Student: The target is a conjugal transfer protein from Nocardioides albidus, possibly just one domain of it: MARHPATPTHLSDMQSRHMRITMKRRAWEAIRSEVAAAPDDLETGGILLGKDTNGGVTISVAGDPGPNAVHEPTRFLRDLNHAQRVAAAGWEHDQSVWVGEWHTHPRSNPVPSPIDIDSYLRHLADDELEFDCFISIIVSPSYEPAVAACWVVTRDAATLTPLTIESDTA

The starting design is a nanobody of 114 residues: DVQLQESGGGLVQAGGSLRLSCAASGSISSLYSIGWWRQAPGKEREFVARIARGGATELADSVKGRFTISIDSAENTLALQMNRLKPEDTAVYYCFAFSSKFYWGQGTQVTVSS

A model of the two together, with the target as the first chain:
């Protein structure tokens, strides 16, 4: 899946180590809703859309997996056609662009797996995608309370980064 | 910073065995994971095996039952025991570690002849 061509490469202009990652309440609620609906032992996920804001990224959309996604205990493969439709809608709505992905680890901690790392590196290595940074939010719903970890990924590192959820009253 | 040095690669007949080692300059216990990836000629790099913090192991389906991954804490080394090798296991094998940064070894060639 390609990023929108009319959008500047926002993430290429920032140092990933100190990036601020904020998520709109509605995007977080979309993640919570999908996690609640998913089978307890299978991964689910989707893409993340957002925009560069004041030294970081604000995520405005967390996409659902789509009907043709592959859900396995340790792997999630997104429905590519569905993800493209989600991205196009986000661009049309507020010029948000593809900034990363989210997925669940139903029975493990929210640390990237080898499959996750391979996926990040493939995205970062794809010259047509032009990611300098890729955001991954991993949710581990088996914890009490459920845990989410936000990772800002470059070709050299995956950095655990605080995730701030915006209030709805803005 | 972690430096990784692989050894143990070479030429072996199909059905044979090899043991790869990866010496790490920093404490393996501080890593999120350490493992092995491989890249065959004309193919993309693929995951082989890893040990995560806490000791959990994972192996790719293509090597389950044939490969075993282990850590020697006293020597601060990672090992990959490869049994019942097949020509399709021919690849450069890379040690890989993840703590925040990604660390790659230089790779060691494994060639399995029929």
């Amino acid at each position: 899946m390609a990023r929108h061509p009319a959008t500047p490469t926002h993430l290429s202009d920032m140092q990933s180590r100190h990036m601020r990652i904020t998520m709109k309440r509605r995007a977080w609620e979309a993640i919570r809703s999908e996690v609640a609906a998913a089978p307890d032992d299978l991964e689910t996920g989707g893409i993340l859309l957002g925009k560069d804001t004041n030294g970081g990224v604000t995520i405005s959309v967390a996409g659902d997996p789509g009907p043709n996604a592959v859900h396995e205990p340790t792997r999630f493969l997104r429905d590519l056609n569905h993800a493209q439709r989600v991205a196009a809608a986000g661009w049309e709505h507020d010029q948000s662009v593809w900034v990363g992905e989210w997925h669940t680890h139903p029975r493990s901690n929210p640390v990237p797996s080898p499959i996750d790392i391979d996926s990040y590196l493939r995205h970062l290595a794809d010259d047509e995608l032009e990611f300098d940074c890729f955001i991954s939010i991993i949710v581990s719903p088996s914890y009490e309370p459920a845990v989410a970890a936000c990772w800002v990924v470059t070709r050299d590192a995956a950095t655990l980064t605080p995730l701030t959820i915006e209030s709805d009253t803005a | 910073d972690v430096q990784l040095q692989e050894s143990g690669g070479g030429l072996v007949q199909a059905g044979g065995s090899l043991r790869l080692s990866c010496a790490a300059s920093g404490s393996i216990s501080s890593l999120y994971s350490i493992g092995w990836w491989r890249q065959a000629p004309g193919k993309e790099r693929e995951f082989v095996a890893r040990i995560a913090r806490g000791g959990a192991t994972e192996l790719a389906d293509s090597v389950k039952g044939r490969f075993t991954i282990s850590i020697d804490s006293a020597e601060n080394t990672l090992a990959l025991q490869m049994n019942r090798l097949k020509p399709e296991d021919t690849a450069v094998y890379y040690c890989f570690a993840f703590s925040s940064k990604f660390y790659w070894g230089q790779g060691t060639q494994v060639t399995v002849s029929s």

How does it sit on the target?

Tutor: All structures and binding effects here are computed estimates, untested by experiment. Numbering is sequential along each chain, with no antibody scheme.

The binder's CDR3 lies against a target strand, forming backbone hydrogen bonds from Ser100 to target Ala158 and from Phe102 to the nearby target loop residue Asp156. Its Phe96, Phe98 and Phe102 gather around Ile117 on a target helix, while Tyr32 in CDR1 meets target Val111 and Trp151. Binder Trp37, Phe47 and Arg50 rest against target Pro114, and binder Arg45 forms a salt bridge with target Asp118.

Student: Give me a call on the mutation F98L: keep, cut, or indifferent?

Tutor: Cut; predicted binding worsens greatly. The binder's Phe98 ring touches target Pro112, Ile117, Trp151 and Ala158, and with leucine the candidate has no reliable placement. Leucine is still hydrophobic, but probably too small to span this patch.

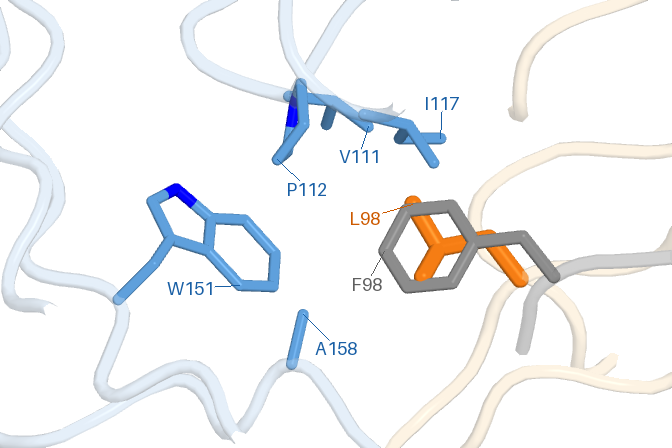
F98L is shown with the old side chain in gray, the new in orange, and target Val111, Pro112, Ile117, Trp151 and Ala158 in blue. Throughout, dashed lines are the polar contacts of just the one model drawn; only those that persist from model to model count as bonds in the text.

Student: How does S100Y affect the thermodynamic favorability of binding?

Tutor: It is predicted to go down. Binder Ser100 pairs with target Ala158 through its backbone. Tyrosine could in principle do likewise, but this candidate's pose is uncertain. A bulky ring may fit poorly where the backbones approach so closely.

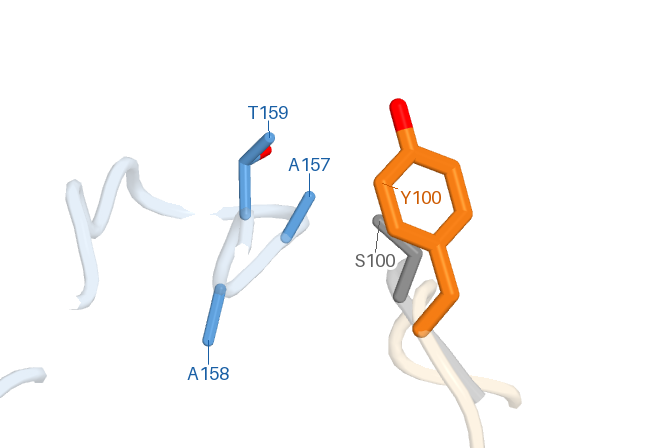
S100Y is shown beside target Ala157, Ala158 and Thr159.

Student: Does F96V bind more tightly or more loosely than the best design so far?

Tutor: Far more loosely, by prediction. Binder Phe96 leans on target Ile117, whereas valine yields no dependable complex. The shorter side chain plausibly cannot reach the helix.

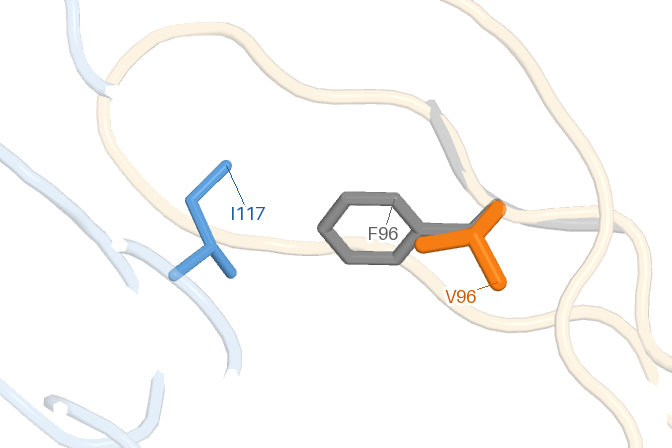
F96V is laid onto the earlier design's pose beside target Ile117.

Student: What is your call on F102R?

Tutor: Cut; modeled binding falls sharply. Binder Phe102 nestles among target Ile117, Leu121, Val153 and the stretch from Arg155 to Ala158. The arginine candidate cannot be placed with confidence, perhaps because burying a charge among those hydrophobic side chains is costly.

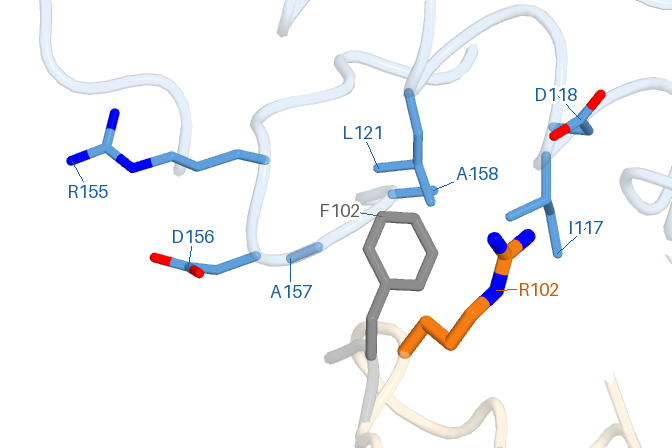
F102R is overlaid on the earlier pose with target Ile117, Asp118, Leu121 and Arg155 through Ala158.

Student: What does F102Y do to favorability?

Tutor: It goes down in the prediction, though less than with arginine. Tyrosine retains the ring that meets target Leu121 and Val153, yet the binding geometry becomes doubtful. Its hydroxyl may crowd the site or lack a partner.

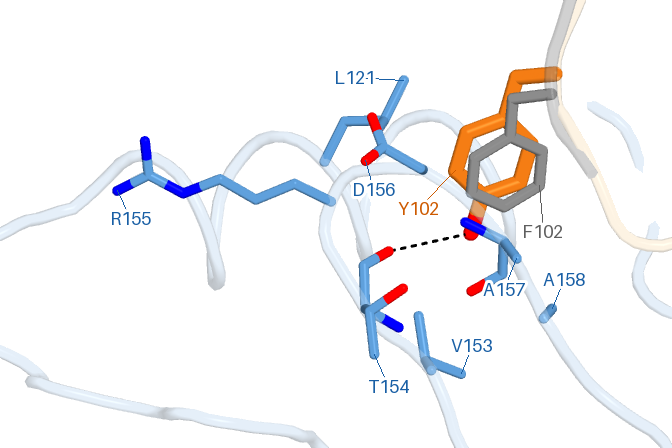
F102Y is shown with target Leu121 and Val153 through Ala158.

Student: Is F102K tighter or looser?

Tutor: It is expected to be much looser, and no convincing pose emerges. Like arginine, lysine replaces a flat nonpolar face with a flexible charged chain, which likely suits target Ile117, Leu121 and Val153 poorly.

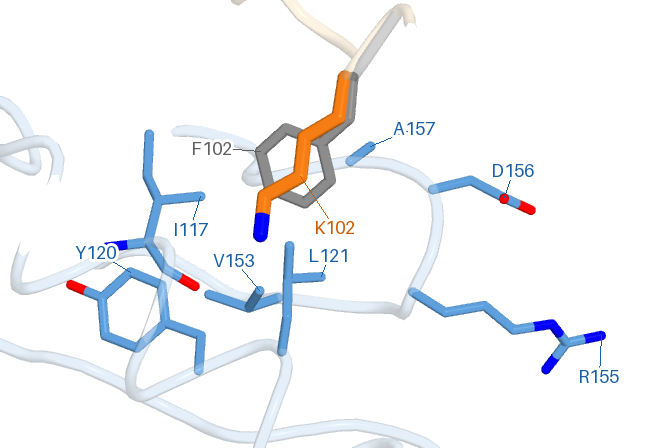
F102K is superimposed on the earlier pose near target Ile117, Tyr120, Leu121, Val153 and Arg155 through Ala157.

Student: Keep or cut S100R?

Tutor: Cut; computed binding is far weaker. The backbone pairing with target Ala158 can no longer be counted on, since the whole arrangement is uncertain. Arginine and tyrosine differ chemically but are both large, suggesting limited room.

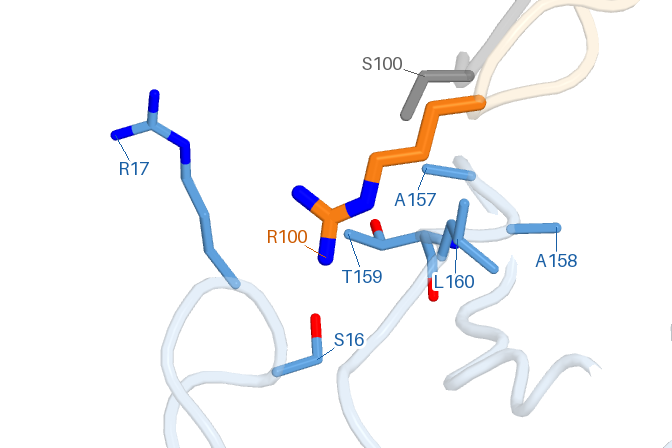
S100R is laid onto the earlier pose near target Ser16, Arg17 and Ala157 through Leu160.

Student: How does favorability respond to F96I?

Tutor: It drops steeply in the model. Isoleucine is a little larger than valine, but it too leaves the binder without a trustworthy placement. Hydrophobicity alone apparently cannot replace the ring's contact with target Ile117.

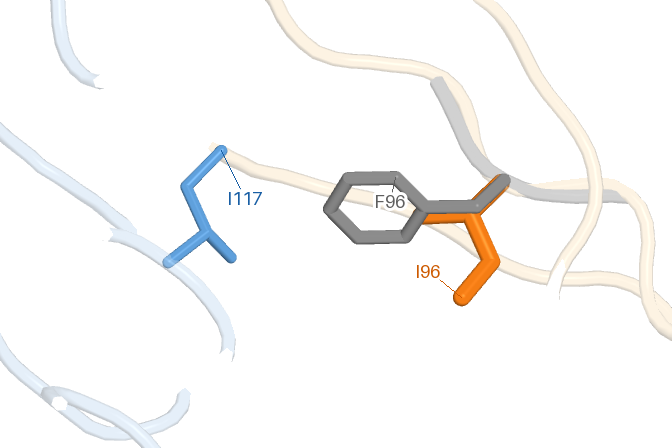
F96I is overlaid on the earlier pose next to target Ile117.

Student: Does Y32N hold the target more tightly or more loosely?

Tutor: More loosely, according to the prediction. Binder Tyr32 covers target Val111 and Trp151, while the asparagine candidate's contacts are unclear. A short polar amide is probably a poor match for that nonpolar surface.

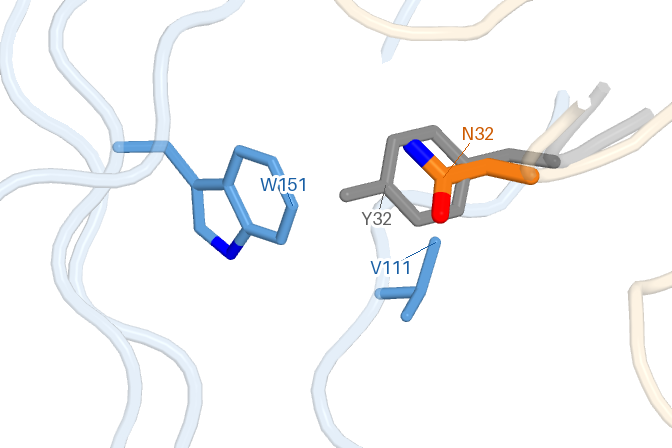
Y32N is shown with target Val111 and Trp151.

Student: Your verdict on S100L?

Tutor: Cut; predicted binding worsens severely, with no credible pose to preserve the pairing with target Ala158. Aromatic, charged and aliphatic replacements all lose to serine, so its small size, its hydroxyl, or both may matter.

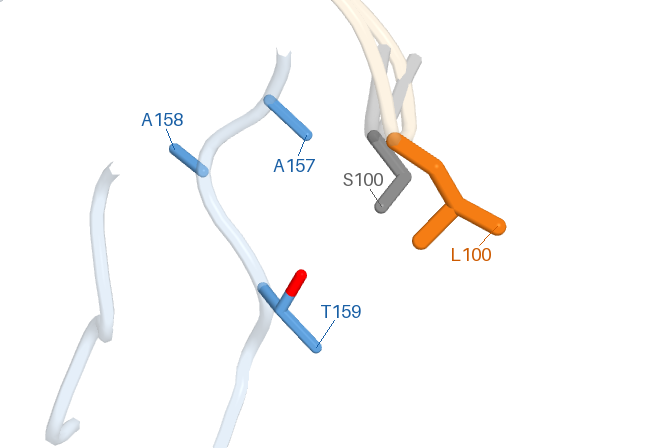
S100L is placed on the earlier pose beside target Ala157, Ala158 and Thr159.

Student: Does F96L change how favorable binding is?

Tutor: Computed favorability falls a long way, and the complex is again unresolved. Leucine branches farther from the backbone than valine or isoleucine, so their branching is unlikely to be the whole problem. Target Ile117 seems to need phenylalanine's reach or flat face.

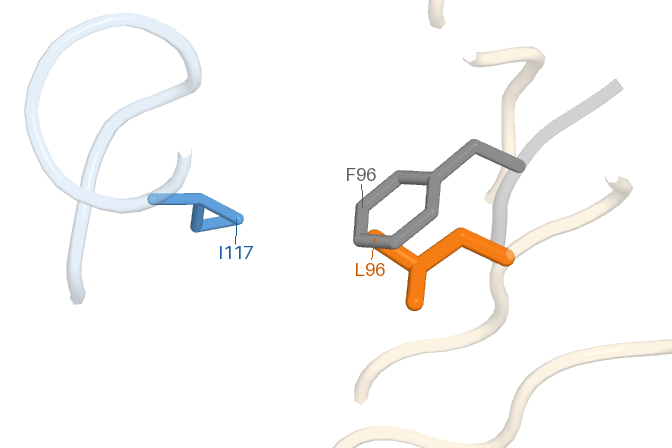
F96L is shown against target Ile117.

Student: Tighter or looser with Y32S?

Tutor: Much looser in the model, so the starting design remains the best design so far. Serine gives no reliable pose and fares worse than asparagine, consistent with having even less side chain to cover target Val111 and Trp151.

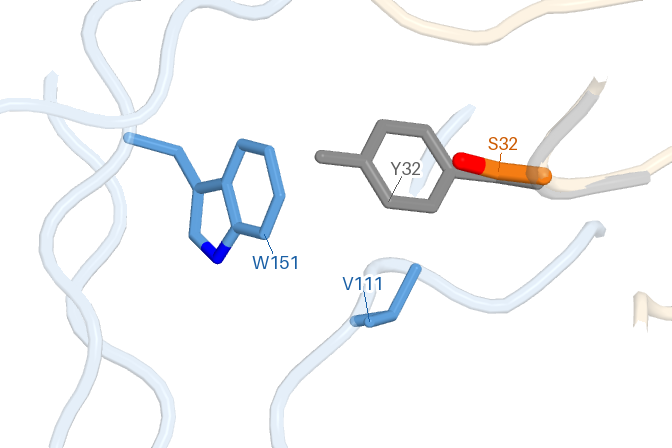
Y32S is superimposed on the earlier pose with target Val111 and Trp151.

Student: Give me a call on R50E.

Tutor: Keep; predicted binding improves, making this the best design so far. In the binder's CDR2, glutamate rests on target Pro114 just as arginine does. Elsewhere, binder Ser100 gains a further hydrogen bond to the backbone of target Ala158. That may help, but the local contacts do not explain the gain, and no salt bridge to the glutamate appears.

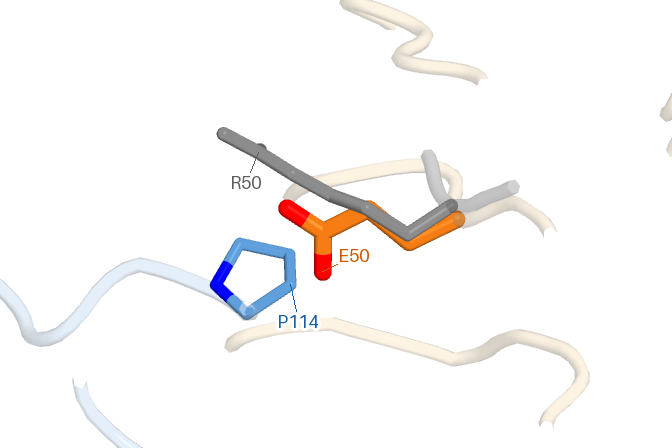
R50E is shown beside target Pro114.

Student: With R50E carried forward, how does F98W affect favorability?

Tutor: It rises greatly in the prediction, and the mutation stays. In the R50E design, binder Phe98 touches target Pro112, Ile117 and Ala158. Tryptophan retains these and also reaches target Val111 and Trp151. Binder Ser100 gains a hydrogen bond to target Thr159, although binder Phe102 loses contact with target Ile117. The larger ring system probably fills this hydrophobic patch better, which also fits leucine's poor result.

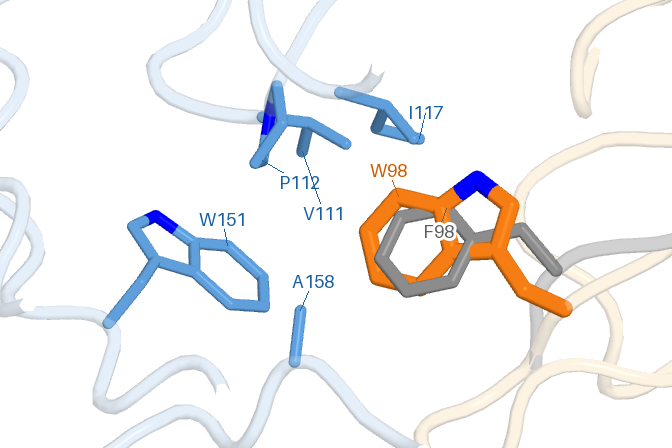
F98W is shown among target Val111, Pro112, Ile117, Trp151 and Ala158.

Student: Does adding F102L make that design tighter or looser?

Tutor: Far looser, as modeled. Binder Phe102 still lies against target Leu121, Val153 and Arg155 through Ala158, and leucine leaves the placement in doubt. Since leucine adds neither charge nor polarity, the ring's shape likely matters too.

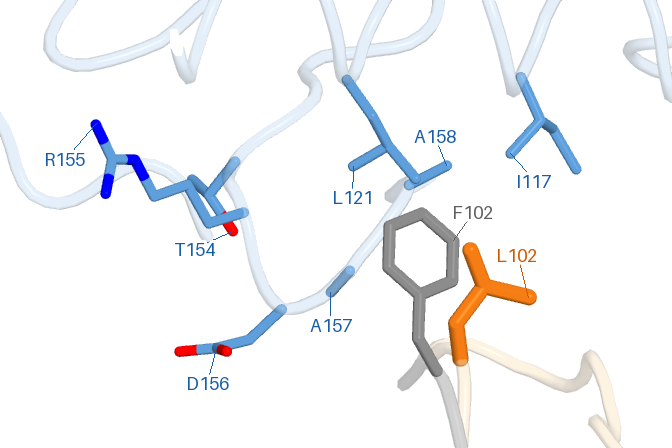
F102L is laid onto the earlier pose with target Ile117, Leu121 and Thr154 through Ala158.

Student: Keep, cut, or indifferent on E50A?

Tutor: Keep; computed binding improves, and this becomes the best design so far. Alanine still touches target Pro114. In the binder's framework, Trp37 gains a hydrogen bond to target Asp118 and Phe47 gains contact with target Ile115 and Asp118, while Glu44 parts from target Arg122. A compact side chain may let the framework settle closer to the helix.

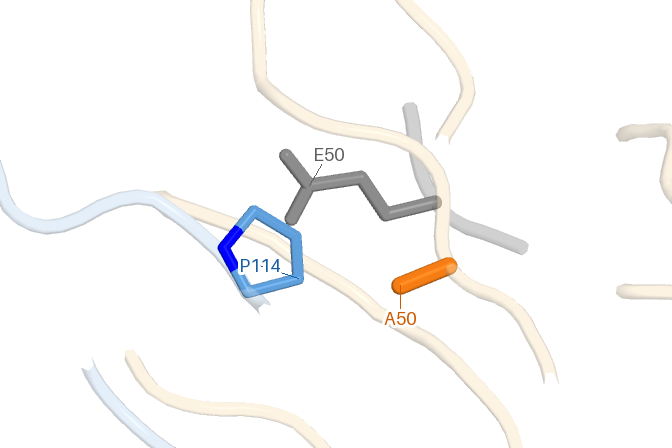
E50A is shown next to target Pro114.

Student: And how does A50S affect favorability?

Tutor: It is predicted to decline, so alanine stays. Serine only grazes target Pro114, and binder Phe47 loses its contacts with target Ile115 and Asp118. Smallness alone seems insufficient: a methyl group probably suits the nonpolar proline ring better than a hydroxyl does.

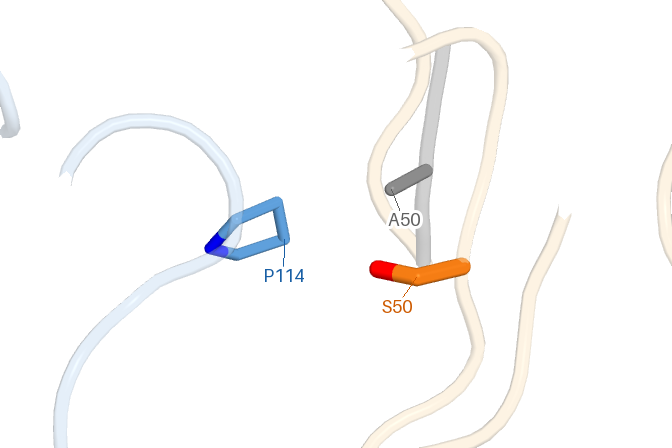
A50S is shown with target Pro114.

Student: Which design is best overall?

Tutor: The one carrying R50A and F98W relative to the start, which it far surpasses in predicted binding. Its interface is modeled with confidence, and its sequence is: DVQLQESGGGLVQAGGSLRLSCAASGSISSLYSIGWWRQAPGKEREFVAAIARGGATELADSVKGRFTISIDSAENTLALQMNRLKPEDTAVYYCFAWSSKFYWGQGTQVTVSS

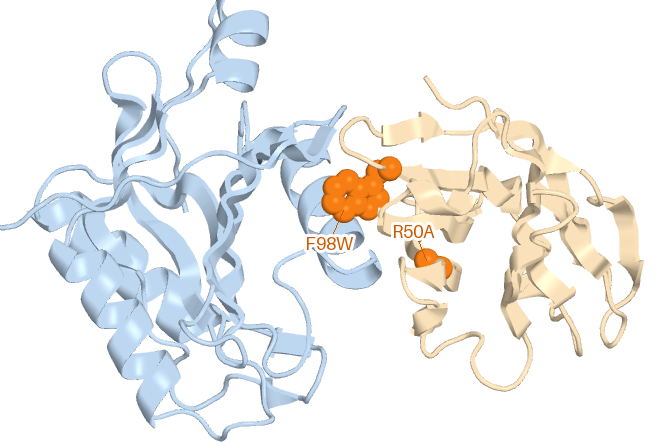
The whole final complex shows the target in pale blue, the binder in pale orange, and the side chains changed by R50A and F98W as orange spheres.

Student: What does this target want from a binder?

Tutor: The predictions favor aromatic side chains over its hydrophobic surface, alongside backbone pairing with target Asp156 and Ala158. On the binder, that means tryptophan at 98 to span target Val111, Pro112, Ile117 and Trp151, phenylalanine at 96 against target Ile117, phenylalanine at 102 by target Leu121 and Val153, and tyrosine at 32 over target Val111 and Trp151.

They also favor small binder residues at close approaches: serine at 100 beside the strand, and alanine at 50 against target Pro114. Binder Trp37, Phe47, Glu58 and Trp104 complete the contact with the helical region, though no candidate tests them.

The predictions argue against aliphatic replacements at binder positions 96, 98 and 102, a positive charge or hydroxyl at 102, small polar residues at 32, bulk at 100, and long charged or small polar side chains at 50.